# Varying a nanobody against a DjlA N-terminal domain-containing protein

The target was a bacterial protein annotated as containing a co-chaperone DjlA N-terminal domain. The site was a largely helical surface with adjoining loops, where several glutamates surrounded hydrophobic side chains.

Target sequence: MLDWNKIKDKTSQFISDAGQKIRQYTPESFSKEKKFVNSLVISMALMTMADKKASTEEVVAAIDLIKDIDEIKDLNMTTDAIELYELHIEELSKVIDNPTKWILTEAKLLSELSKMQAYPEYPPMIEALVNHIANVDGHLDETEAQMQKKILVAISK

Starting nanobody: EVQLVESGGGLVKPGGSLRLSCAASGFTFSNAIIAWFRQAPGKEREFVSAILLSGRTRYARSVKGRFTISRDNAKNSLYLQMNSLRAEDTAVYYCAADKRYRPVLRAEYYDYWGQGTLVTVSS

Backbone model:
């Protein structure tokens, strides 16, 4: 209420992207299922950006993987997942060259993952996906291995 | 060799329409962010529109609702449908490609550029 300009800016953003359903990113208002889907694609985005570099080829490969995740398809959330994944990639790409903003953005994303601890069924599914991504090429570099650990720590108690 | 070739520019009256095309070769078109920029005489190159890898689009506020970006991966082509053209839309329009996933609004982040096609909106 005290910051009506920010409220207007959020409303204007919704209007300006009428051809795409861009809601402001408010994960606290997501359904349980959308929080789960968001946690899966946060994990993918963190792994994609582990070395603070992303080729567009890597992003396309991740999008193609999302299309094949049965848990997301069964929820009819494949389009939502792809959009959320690219949202997170966009936000991380903006801060690659600012170490302080990078750390804050990474911490916010890991904090969202840690909230999945409230749902006992979700952390094992997130772990399975992250382990699958880590094994796709048979080669896991050090930055990916460190990000994998951060993700697994965030979802474990 | 990466090549981007724009076409479809020309002279049009205010309120008219044009469709720009950008033919791409020398890279896997579907794996790149492709965007339109424009440069009016004496001004800096400015962002017009981009299509992201998920298929989501971005538009400069000055063209939103009037311009529509699209891509045809089978033809390695990017298009810009420009409707309700105004004198302020007069510029050289450039196609650009980014393969390093950088913020789409910043021209300095695009590695590959076409030569441009001139659009003139005049009575």

Residues are numbered sequentially along each chain, without an antibody numbering scheme. All structures and binding effects were computed, and none was measured in a laboratory.

In the starting model, all three binding loops met the target. CDR1 lay against target Thr56, CDR2 reached Val59, Val60 and the acidic stretch from Glu83 to Glu90, and CDR3 spanned the site from Ala54 to Lys94. Each design was made from the best one so far, the current lead, and compared with it.

## 1. R102N

The sequence containing R102N was predicted to bind far more loosely. Binder Arg102, in CDR3, had only grazed target Asp97, yet with asparagine the nanobody could not be placed reliably. Charges attract without close packing, so losing the positive charge near Asp97 may have mattered.

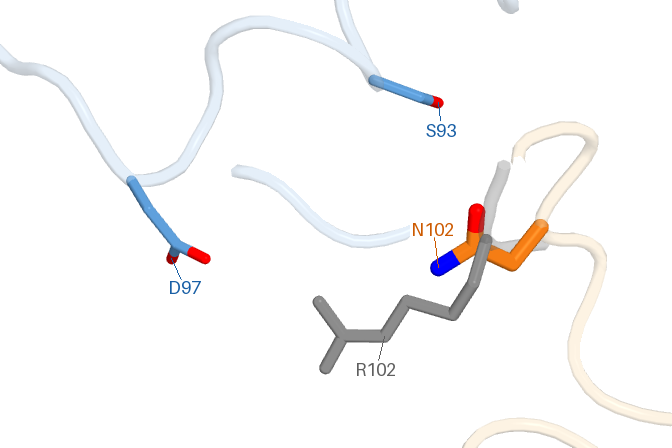
R102N, with the old side chain in gray, the new one in orange, and target Ser93 and Asp97 in blue. Here and below, any dashes link polar atoms that lie close in one sampled model; a bond that most other predictions lack is treated as absent in the text.

## 2. Y101K

The computed verdict on Y101K was a large loss. Tyr101 in CDR3 had rested against target Ala54, Thr56, Val59, Glu86, Ile89 and Glu90, and hydrogen-bonded to Glu86. Lysine left the binding arrangement uncertain. Although its charge might suit the glutamates, a flexible chain probably could not replace a broad ring with a polar tip.

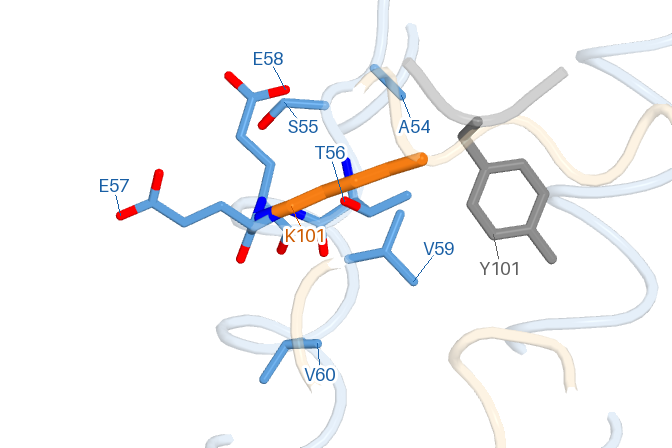
Y101K laid onto the earlier design's pose, beside target residues Ala54 through Val60.

## 3. L53F

With L53F, predicted binding went down sharply. Leu53 in CDR2 had nestled against target Thr56, Val59 and Val60 while its backbone hydrogen-bonded to Glu86. No dependable complex emerged with phenylalanine, which kept the hydrophobic character but may have been too bulky.

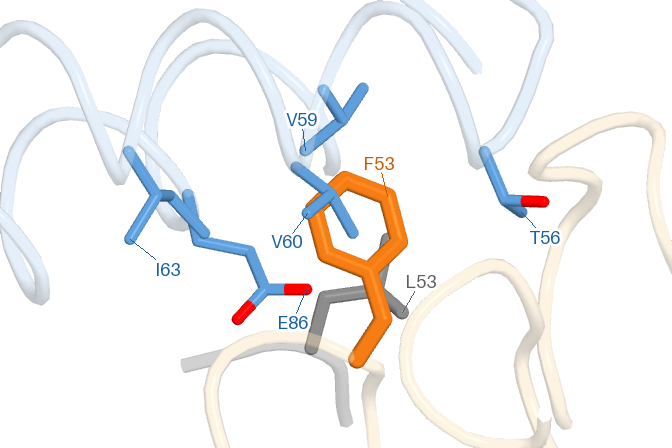
L53F laid onto the earlier design's pose, near target Thr56, Val59, Val60, Ile63 and Glu86.

## 4. N31Y

The modelled effect of N31Y was unfavorable for binding. Asn31 in CDR1 had made a backbone hydrogen bond to target Thr56. Tyrosine kept that bond and added packing against Glu57 and Val60, so the contacts did not explain the decline.

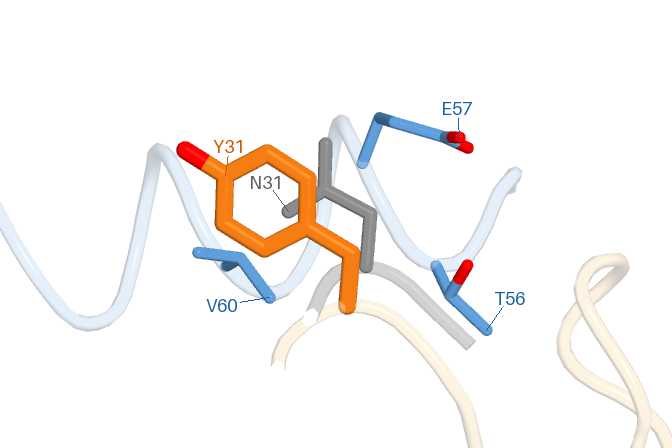
N31Y beside target Thr56, Glu57 and Val60.

## 5. P103S

Carrying P103S, the predicted complex appeared about as stable as that of the current lead, which remained the starting design. Pro103 in CDR3 had leaned on target Ser93 and Lys94, whereas serine only brushed Ser93. Neither the proline ring nor its packing seemed essential.

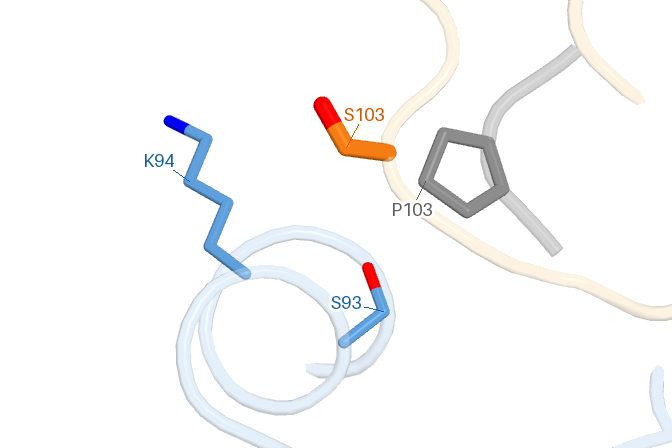
P103S beside target Ser93 and Lys94.

## 6. R100E

R100E was predicted to be an improvement, and this design became the current lead. Arg100 in CDR3 had skimmed target Ala54, Ser55 and Thr56. Glutamate settled against Ser55, the nanobody shifted, and binder Asn31 gained contact with target Val60. A negative charge may have suited nearby target Lys53 better, although no salt bridge to it was seen.

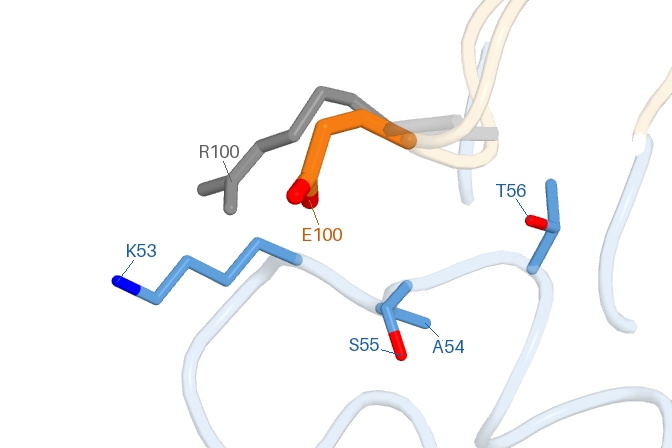
R100E near target Lys53, Ala54, Ser55 and Thr56.

## 7. L52G

Adding L52G to the R100E lead gave a sequence expected to bind much less tightly. Leu52 in CDR2 had lain against target Glu86, and with glycine the nanobody's position became uncertain. Removing the side chain probably left a gap and may also have loosened the loop.

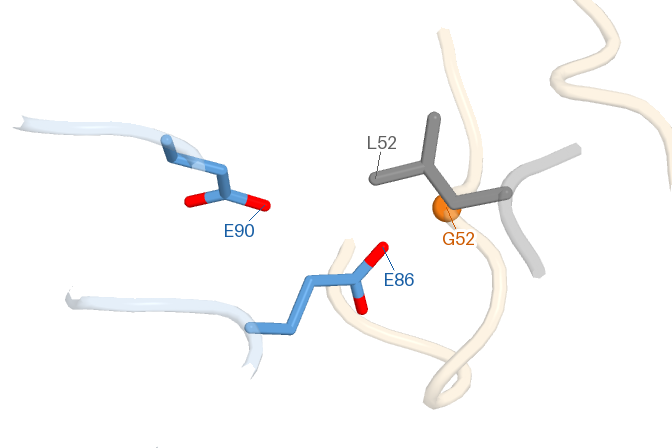
L52G beside target Glu86 and Glu90.

## 8. E100W

For E100W, the prediction was a large loss. Where binder Glu100 had contacted target Ser55, tryptophan covered Lys53, Ala54 and Ser55, but neighboring binder Tyr101 lost its packing against target Thr56. The wider contact apparently could not offset the lost negative charge or the added bulk.

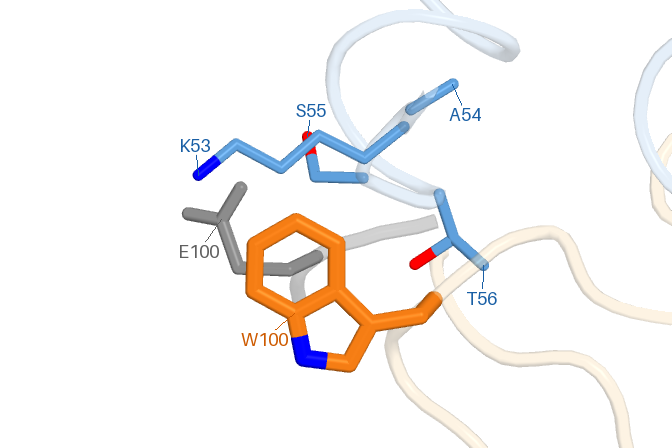
E100W near target Lys53, Ala54, Ser55 and Thr56.

## 9. I33T

Computed binding fell steeply with I33T. Ile33 in CDR1 had pressed against target Thr56, and the threonine design had no trustworthy docked arrangement. Both side chains branch near the backbone, but threonine is smaller and polar, suggesting that hydrophobic bulk mattered here.

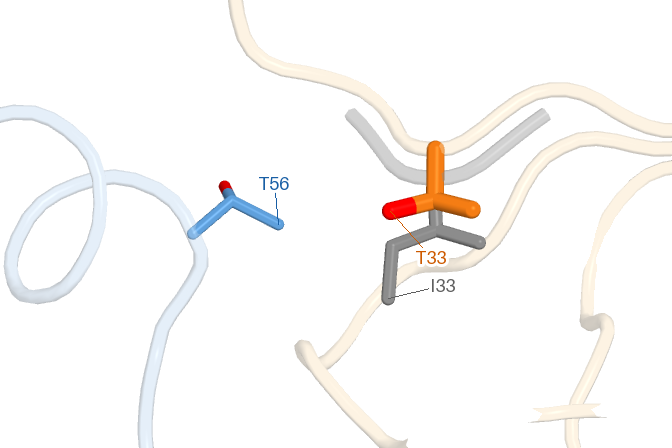
I33T beside target Thr56.

## 10. L52I

L52I was strongly unfavorable for predicted binding. Isoleucine touched target Glu86 as leucine had, but the nanobody shifted. Binder Arg58 gained contact with target Ile15, while binder Tyr101 lost contact with target Thr56. Together with L52G, this suggested that the position depended on leucine's particular shape.

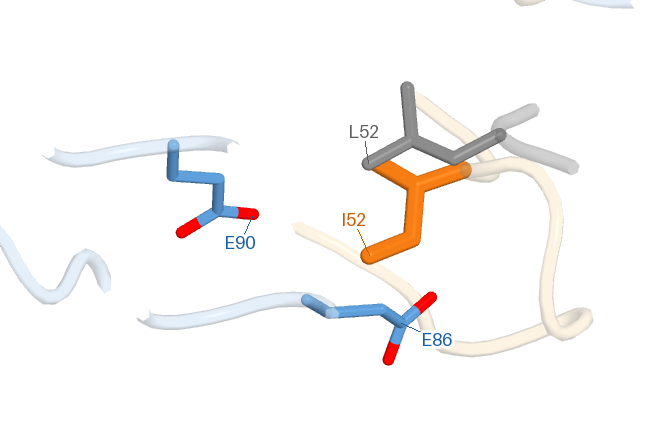
L52I beside target Glu86 and Glu90.

## 11. P103D

With P103D, the modelled complex appeared more stable, making R100E+P103D the current lead. Aspartate kept proline's contact with target Lys94 but not with Ser93. Binder Tyr101 now reached Ser93, and binder Tyr109 hydrogen-bonded to target Asp97. Since uncharged serine had made little difference here, attraction to Lys94 was a plausible cause, though no salt bridge to it appeared.

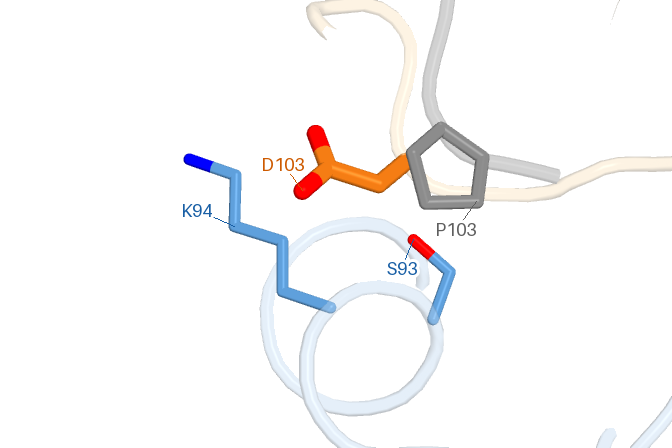
P103D beside target Ser93 and Lys94.

## 12. R56W

R56W was likely a setback, according to the prediction. Arg56 in CDR2 had rested against target Glu83. Tryptophan contacted target Arg23, Glu83 and Leu87 and hydrogen-bonded to Glu83. A positive charge beside this acidic helix may have been worth more than the extra packing.

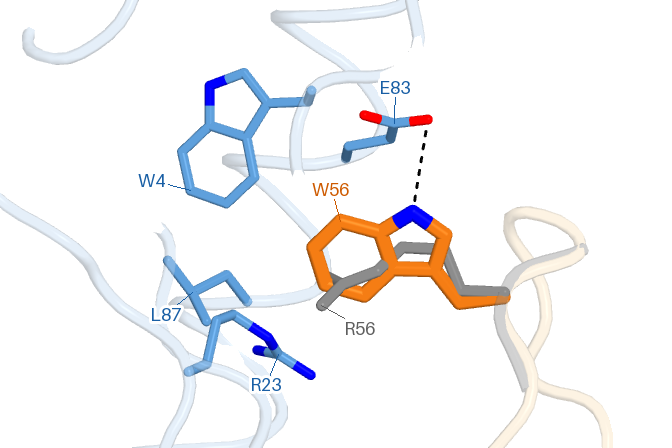
R56W with the old binder laid onto the new pose, near target Trp4, Arg23, Glu83 and Leu87.

## 13. L53R

The sequence containing L53R was predicted to hold the target far more weakly. Binder Leu53 had still sat against target Thr56, Val59 and Val60, with its backbone bonded to Glu86. Arginine yielded no convincing placement. Like phenylalanine, it may have been too large, and it also brought a charge to a mostly nonpolar patch.

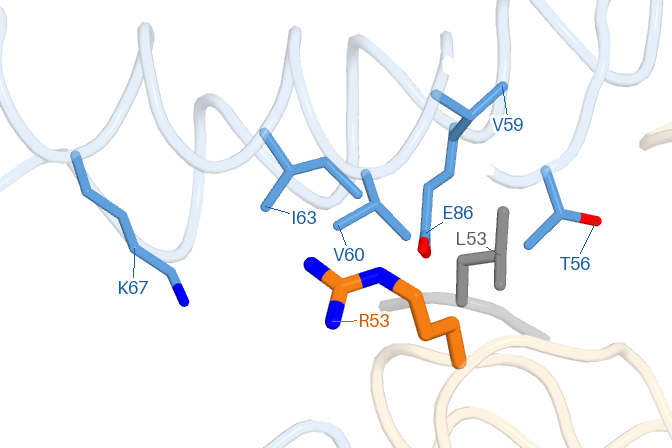
L53R near target Thr56, Val59, Val60, Ile63, Lys67 and Glu86.

## 14. E100R

The computed verdict on E100R, which restored the starting residue, was a loss. Glutamate's packing against target Ser55 gave way to glancing contacts with Ala54, Ser55 and Thr56. Binder Arg56 gained a salt bridge to target Glu83, but binder Tyr101 lost its packing against target Thr56. The preference for glutamate thus held with Asp103 present, and Glu100 stayed.

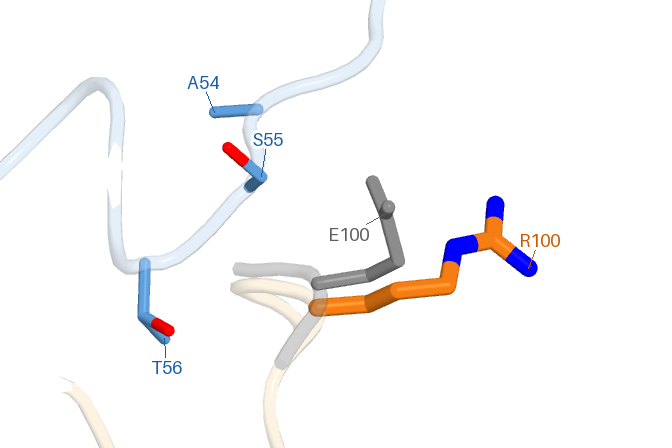
E100R beside target Ala54, Ser55 and Thr56.

## 15. D98L

With D98L, predicted binding went up, and the mutation was kept. Aspartate and leucine at this CDR3 position both made only marginal contact with target Thr56. Elsewhere, binder Asn31 gained packing against target Glu57, and binder Ser54 against target Ile82 and Glu83. Binder Tyr101 and Tyr109 lost their respective contacts with target Ser93 and Asp97. Direct contacts did not explain the gain, which may have come from a change in how the loop sat.

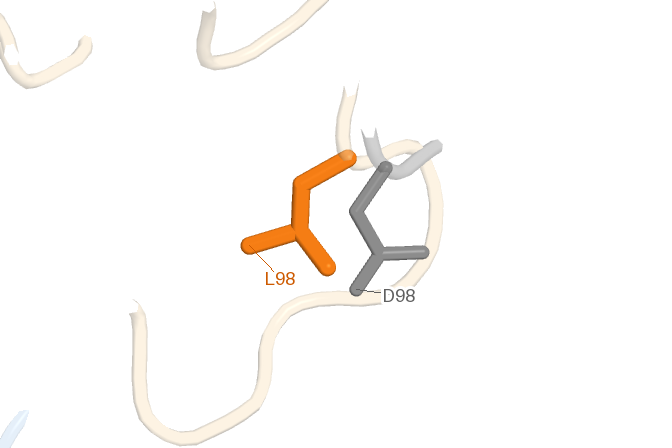
D98L, with no target residue close enough to be drawn.

## The best design

The best design carried D98L+R100E+P103D. It ranked far above the start, and its interface was predicted with confidence.

Final nanobody: EVQLVESGGGLVKPGGSLRLSCAASGFTFSNAIIAWFRQAPGKEREFVSAILLSGRTRYARSVKGRFTISRDNAKNSLYLQMNSLRAEDTAVYYCAALKEYRDVLRAEYYDYWGQGTLVTVSS

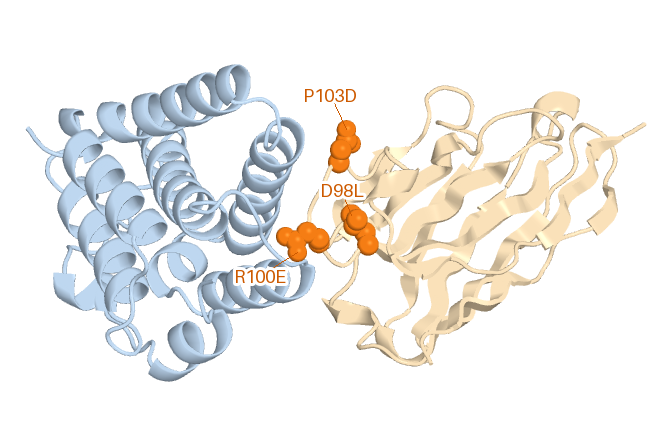
The whole final complex, with the target in pale blue, the binder in pale orange, and the side chains changed by D98L+R100E+P103D as orange spheres.

## What this target wants from a binder

The predictions favored a closely fitted core of binder residues. Tyr101 spanned target Thr56, Val59, Ile89 and Glu90 and hydrogen-bonded to Glu86. Leu53 covered target Thr56, Val59 and Val60, Leu52 lay on Glu86 and Glu90, and Ile33 met Thr56. Hydrogen bonds from binder Ser54 to target Glu86, and from the backbone of binder Lys99 to target Thr56, accompanied this core, though neither position was varied.

Around the core, the predictions favored charges that complemented the nearby surface. Acidic residues suited binder positions 100 and 103, near target Lys53 and Lys94. Arginine suited position 56, beside target Glu83, and position 102, which formed a salt bridge with target Asp97 in the final model. Binder Arg58, also never varied, paired with target Glu90. At position 98, leucine was preferred to aspartate despite scarcely meeting the target.

The changes to avoid, by these predictions, were reshaping or shrinking Leu52, enlarging Leu53, making Ile33 smaller and polar, and trading Tyr101 for lysine. Large aromatic residues at binder positions 31, 56 and 100 were also disfavored: each touched more of the target, and each lowered predicted binding.